Designing a minibinder against Der f 2

The target is the mite group 2 allergen Der f 2.

Target sequence: DQVDVKDCANNEIKKVMVDGCHGSDPCIIHRGKPFTLEALFDANQNTKTAKIEIKASLDGLEIDVPGIDTNACHFMKCPLVKGQQYDIKYTWNVPKIAPKSENVVVTVKLIGDNGVLACAIATHGKIRD

Starting binder sequence: MKLDEILEFLKNSKSPTLQRLYAMGLRLEREVRESYGGPDAELTELDKKQAEEFLTAQIRKAQ

All structures and binding outcomes described here are computed predictions, not measurements.

1. If the binder carried Q58->H, would its binding get stronger? No, it is predicted to weaken. In binder helix 3, Q58 lies against target I63 and D64 and hydrogen-bonds to the D64 backbone. Histidine may not reproduce that bond, but the variant cannot be placed reliably on the target.

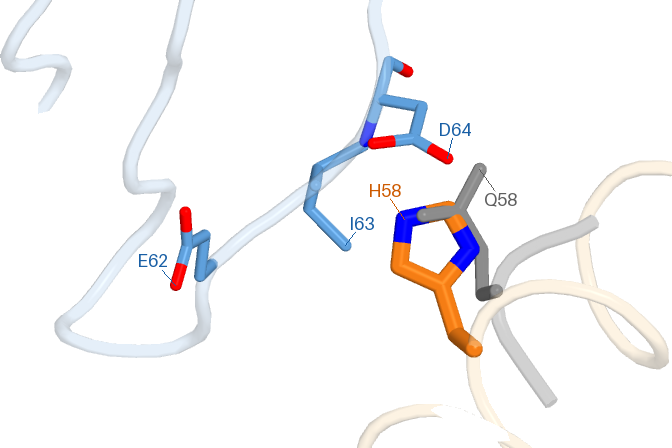
Binder Q58->H near target E62, I63 and D64, with the old side chain gray, the new one orange and target residues blue. Each close-up shows one of several predicted models, with close polar atoms joined by dashes; the text counts only contacts that most of the models share.

2. Assuming the R27->W + F54->V + Q58->W variant were built, would it beat the running best? Probably not; it is expected to fall short. Binder R27, in helix 2, forms a salt bridge with target D59, while binder F54, in helix 3, covers target I63, P66, I97 and P99. No dependable complex emerges, so the lost charge and reduced coverage are only possible causes.

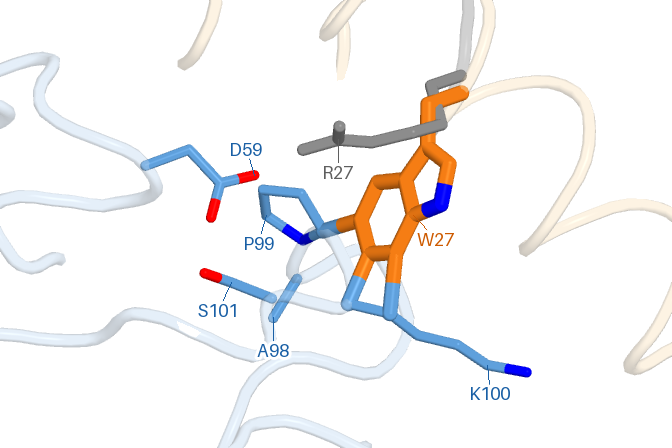
Binder R27->W near target D59, P99 and K100.

3. Is M24->T + R27->D + L28->W an upgrade? No, a predicted downgrade. Binder M24 nestles among target L58, L61, I63 and P99, and binder L28 grazes target I97 and P99. The new arrangement is uncertain, but threonine offers less nonpolar surface, and aspartate could repel target D59.

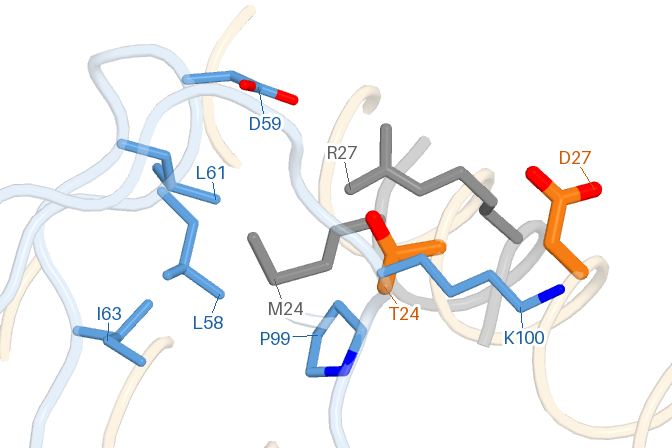
Binder M24->T + R27->D near target L58, D59, L61 and P99.

4. Where does D47->Q + F54->Y + K61->R land relative to the running best? Below it, by prediction. Binder D47 touches target I97, and binder K61 pairs with target E62. Tyrosine's hydroxyl may suit the nonpolar surroundings of binder F54 poorly, though the variant's contacts are unresolved.

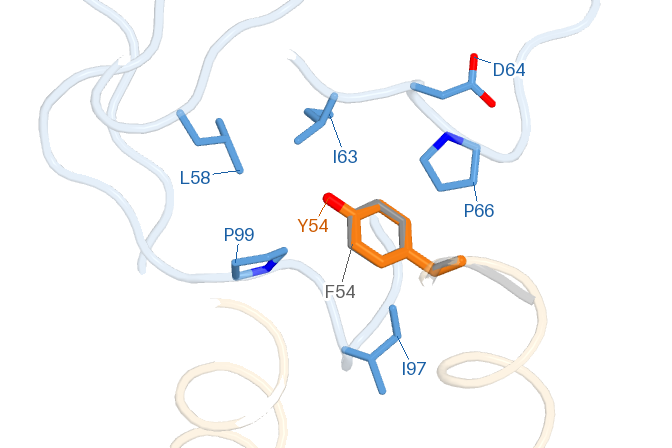
Binder F54->Y, overlaid on the earlier design's pose, near target I63, P66, I97 and P99.

5. Does Q58->F reduce how well the binder holds onto the target? No, the predicted hold becomes much firmer. The hydrogen bond to target D64 goes, but the ring keeps target I63 and reaches L58, L61, E62 and P99 as well. Burying this largely hydrophobic patch probably outweighs the lost bond. This design replaces the start as the running best.

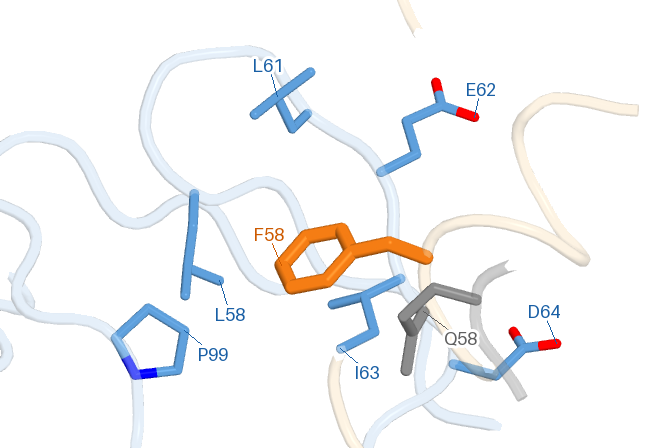
Binder Q58->F near target L58, L61, I63 and P99.

6. Does T17->I + L21->I + K61->A improve or worsen binding? It improves predicted binding. Binder I17 rests on target L61, which threonine only brushed, and binder I21 keeps its contact there. Binder A61 gives up a salt bridge, by now with target D64, and sits against target L61 and I63. Better nonpolar coverage may explain the shared gain, and all three substitutions carry forward.

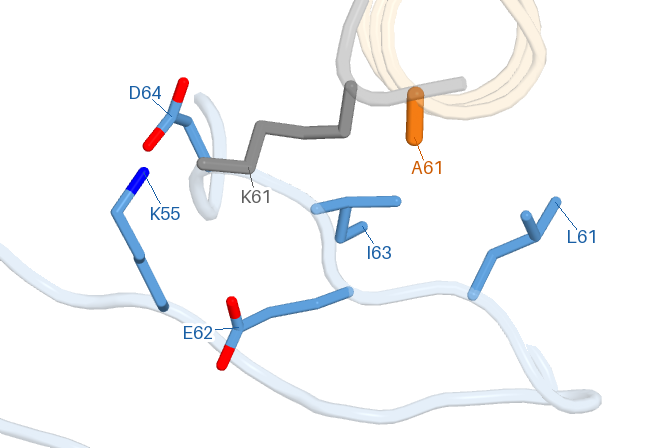
Binder K61->A near target L61, E62, I63 and D64.

7. If the binder carried A51->L + F54->M + A62->V, would its binding get stronger? No, it is expected to weaken. Binder L51 still meets target I97, and binder V62 settles against target L61. Binder M54 gains target I97 but loses target I63, P95 and A98, suggesting that a flexible chain replaces the broad ring poorly.

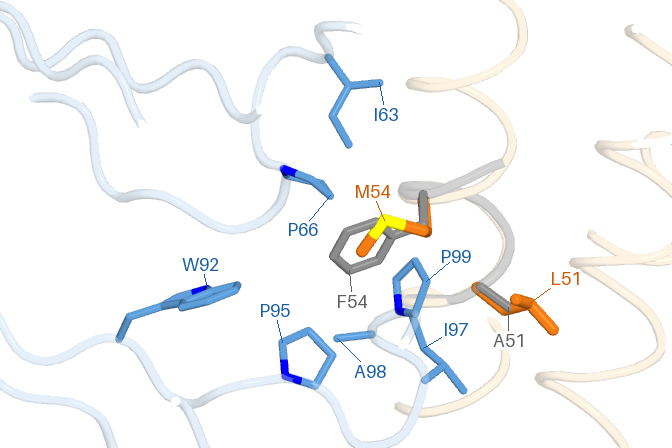
Binder F54->M + A51->L near target I63, P66, I97 and P99.

8. Assuming L28->N + Y36->N + T44->S were built, would it beat the running best? Probably not; they are predicted to be about even. Binder N28 adds a hydrogen bond to the target I97 backbone, while binder positions 36 and 44 make little or no contact either way. A salt bridge from binder E31 to target K100 appears as the one from binder R27 to target D59 disappears, perhaps a balanced exchange. The running best stays.

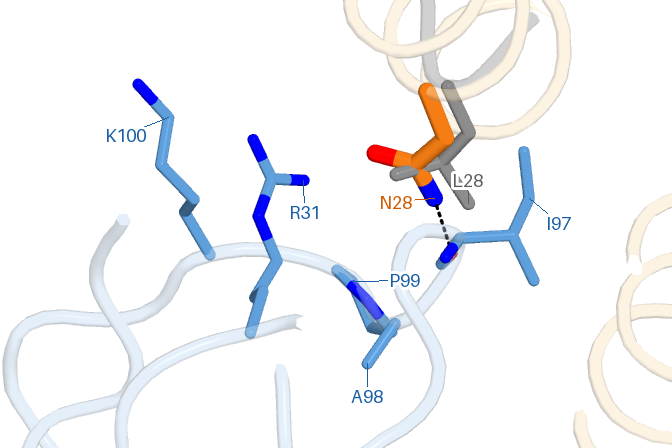
Binder L28->N near target I97, P99 and K100.

9. Is I17->R + R20->M + F58->Q an upgrade? No, a large predicted downgrade, with no trustworthy placement on the target. The design removes two nonpolar partners of target L61, along with the arginine that hydrogen-bonds to the target D59 backbone. Given design 5, losing binder F58 probably contributes.

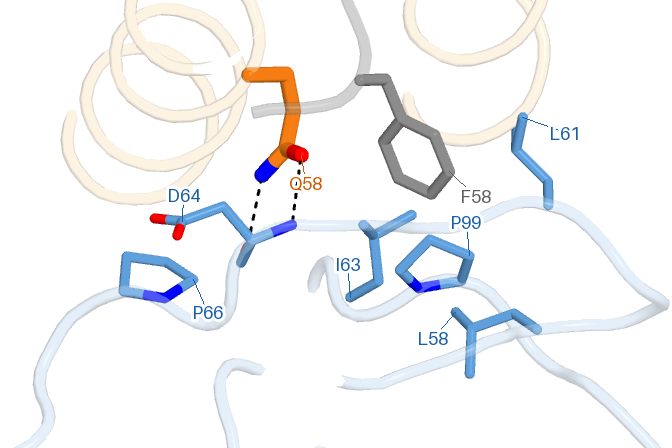
Binder F58->Q near target L58, L61, I63 and P99.

10. Where does N12->E + E31->H + A57->S land relative to the running best? Far below it in predicted binding. Binder N12, in helix 1, has no lasting contact, but binder E31 forms a salt bridge with target R31, and binder A57 touches target I63. Removing that charge and adding a hydroxyl beside I63 could both hurt, although the new geometry is unclear.

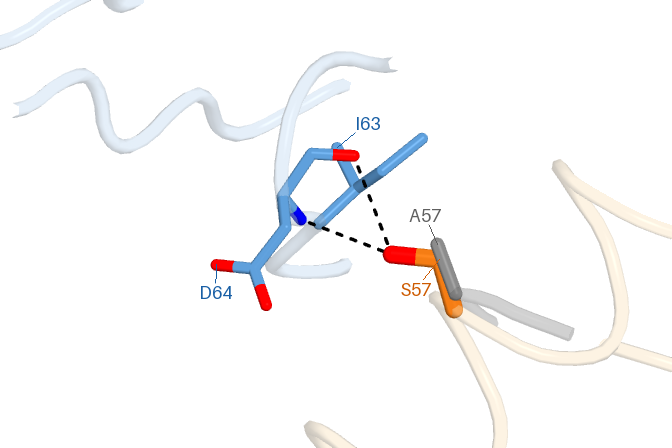
Binder A57->S near target I63 and D64.

11. Does R20->S + L28->F + F54->D reduce the binder's hold on the target? Yes, the predicted hold is greatly reduced. Binder F54 spans target I63, P66, P95, A98 and P99, where burying a charge would likely be costly. With the complex unresolved, the other two substitutions may share the blame.

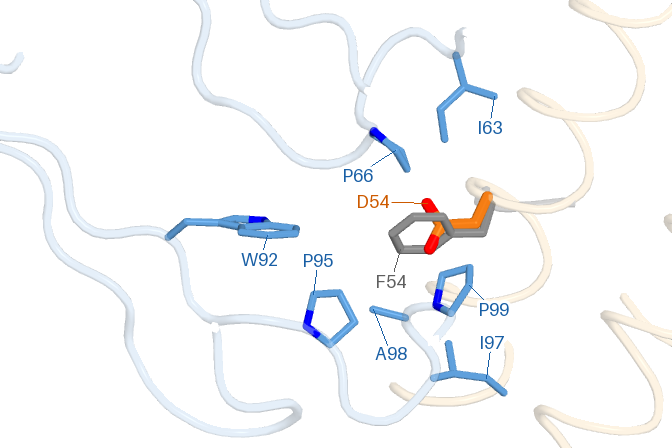
Binder F54->D, overlaid on the earlier design's pose, near target I63, P66, P95 and P99.

12. Does L28->F + E31->Q + E53->H improve or worsen binding? It sharply worsens predicted binding, and no clear binding mode remains. A ring may crowd the space binder L28 fills beside target I97 and P99. Glutamine cannot keep the salt bridge to target R31, and histidine replaces a side chain that leans on target P66.

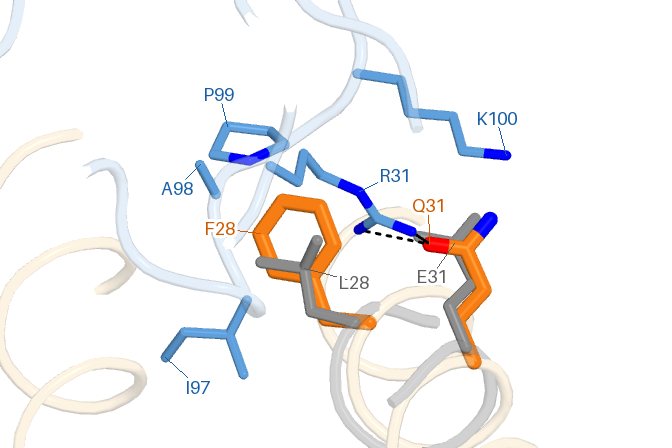
Binder L28->F + E31->Q near target R31, I97 and P99.

13. If the binder carried I17->V + L28->T + E29->Q, would its binding get stronger? Yes, it is predicted to strengthen. Binder V17 still meets target L61, binder T28 keeps target I97 but loses P99, and binder position 29 stays peripheral. The salt bridge from binder R27 to target D59 also goes, so the contacts do not explain the gain. All three substitutions join the running best.

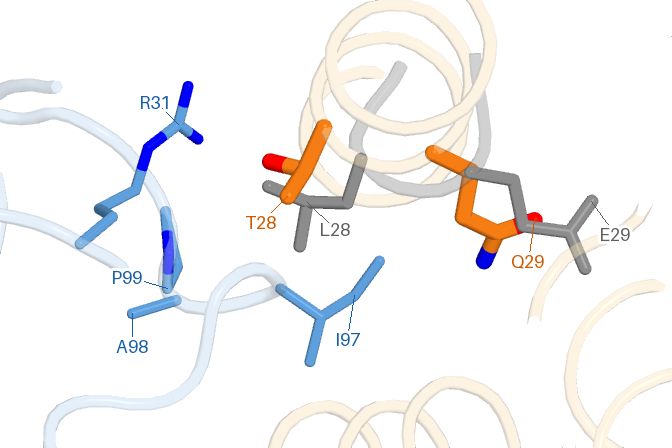
Binder L28->T + E29->Q near target R31, I97 and P99.

14. Assuming M24->L + T28->I + F58->L were built, would it beat the running best? Probably not; it is expected to fall far short. The binder shifts on the target. Its L24 keeps target P99 and its I28 meets target I97 and P99, but leucine at binder position 58 retains only target I63. Losing the ring's reach is a plausible cause.

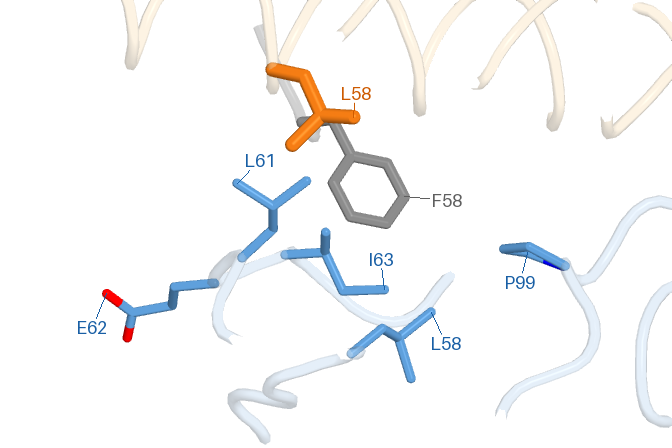
Binder F58->L near target L58, L61, I63 and P99.

15. Is F54->V an upgrade? No, a steep predicted downgrade. Where phenylalanine lies across target I63, P66, P95, A98 and P99, valine only skims the surface. This lone substitution suggests that valine is too short to fill the proline-rich site.

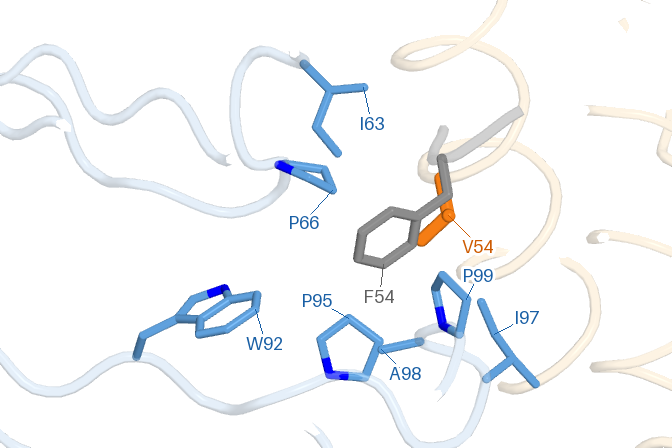
Binder F54->V near target I63, P66, P95 and P99.

16. Where does V32->M land relative to the running best? Far below it, as computed. Both side chains contact target K96 and I97 from binder helix 2, and binder D47, Q50 and F54 even gain contact with I97. The contacts leave this drop unexplained.

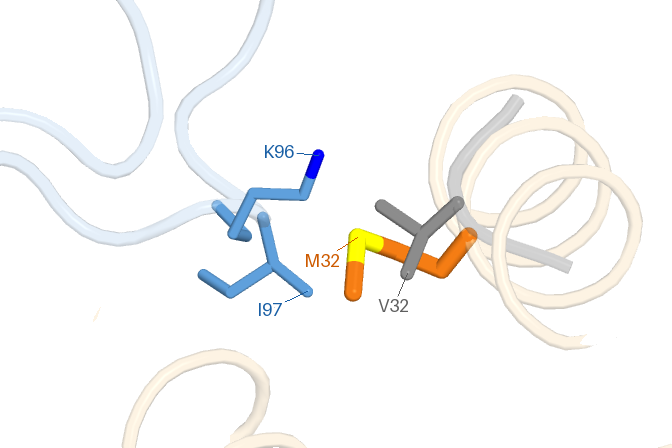
Binder V32->M near target K96 and I97.

17. Does V32->E reduce how well the binder holds on? Yes, the modelled hold is much weaker. Glutamate still touches target K96 and I97 but forms no salt bridge, and binder Y36 loses its contact with K96. Together with design 16, this suggests that the site prefers compact valine to a longer chain, charged or not.

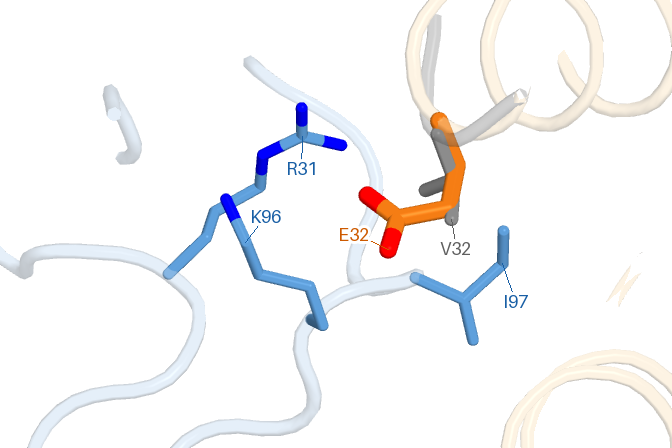
Binder V32->E near target R31, K96 and I97.

18. Does R20->P + I21->Q + Y36->R improve or worsen binding? It greatly worsens predicted binding. Binder P20 loses a faint contact with target D59 and may distort helix 2. Binder Q21 sets a polar side chain against target L61, and binder R36 hardly reaches target K96, whose charge may repel it. Any of these could contribute.

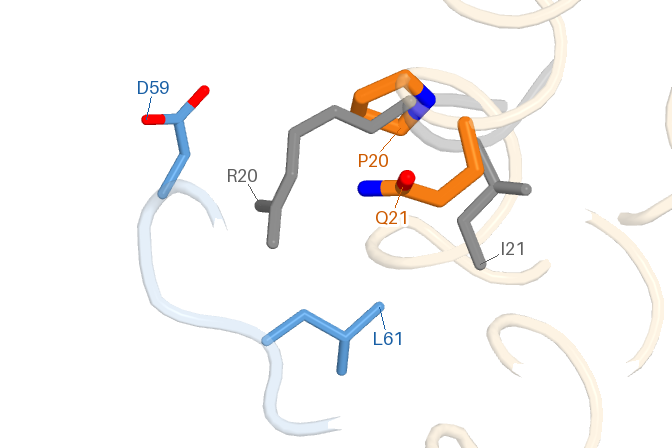
Binder I21->Q + R20->P near target D59 and L61.

Design 13 is the best overall, with far better predicted binding than the start, from which it differs by T17->V + L21->I + L28->T + E29->Q + Q58->F + K61->A.

Final binder sequence: MKLDEILEFLKNSKSPVLQRIYAMGLRTQREVRESYGGPDAELTELDKKQAEEFLTAFIRAAQ

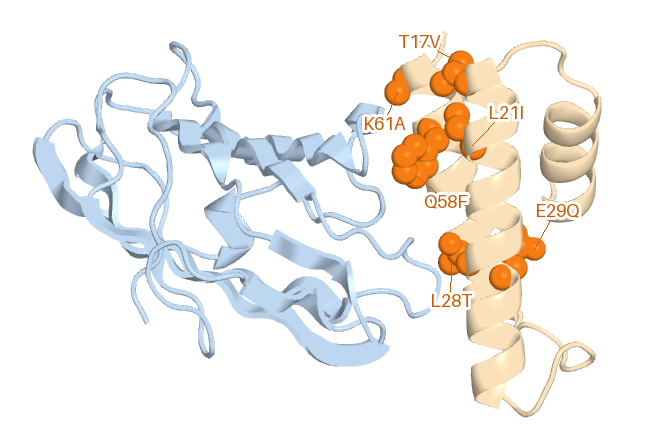
The whole final complex, with the target pale blue, the binder pale orange and side chains that differ from the start as orange spheres.

Against Der f 2, the predictions favor a mostly nonpolar face on binder helices 2 and 3. The clearest evidence supports binder F58 over target L58, L61, I63 and P99, binder F54 over target I63 and the neighboring prolines, and compact binder V32 beside target K96 and I97.

Combined substitutions give more tentative support to branched nonpolar residues at binder positions 17 and 21 against target L61, and to alanine at binder positions 51, 57 and 61. They also favor a modest side chain such as threonine at binder position 28, and keeping binder M24, E31 and Y36 opposite target P99, R31 and K96, respectively. Salt bridges to target D59 and D64 appear dispensable. The predictions argue against replacing either phenylalanine, lengthening binder residue 32, putting a bulky ring at binder position 28, or facing target L61 and I63 with polar groups.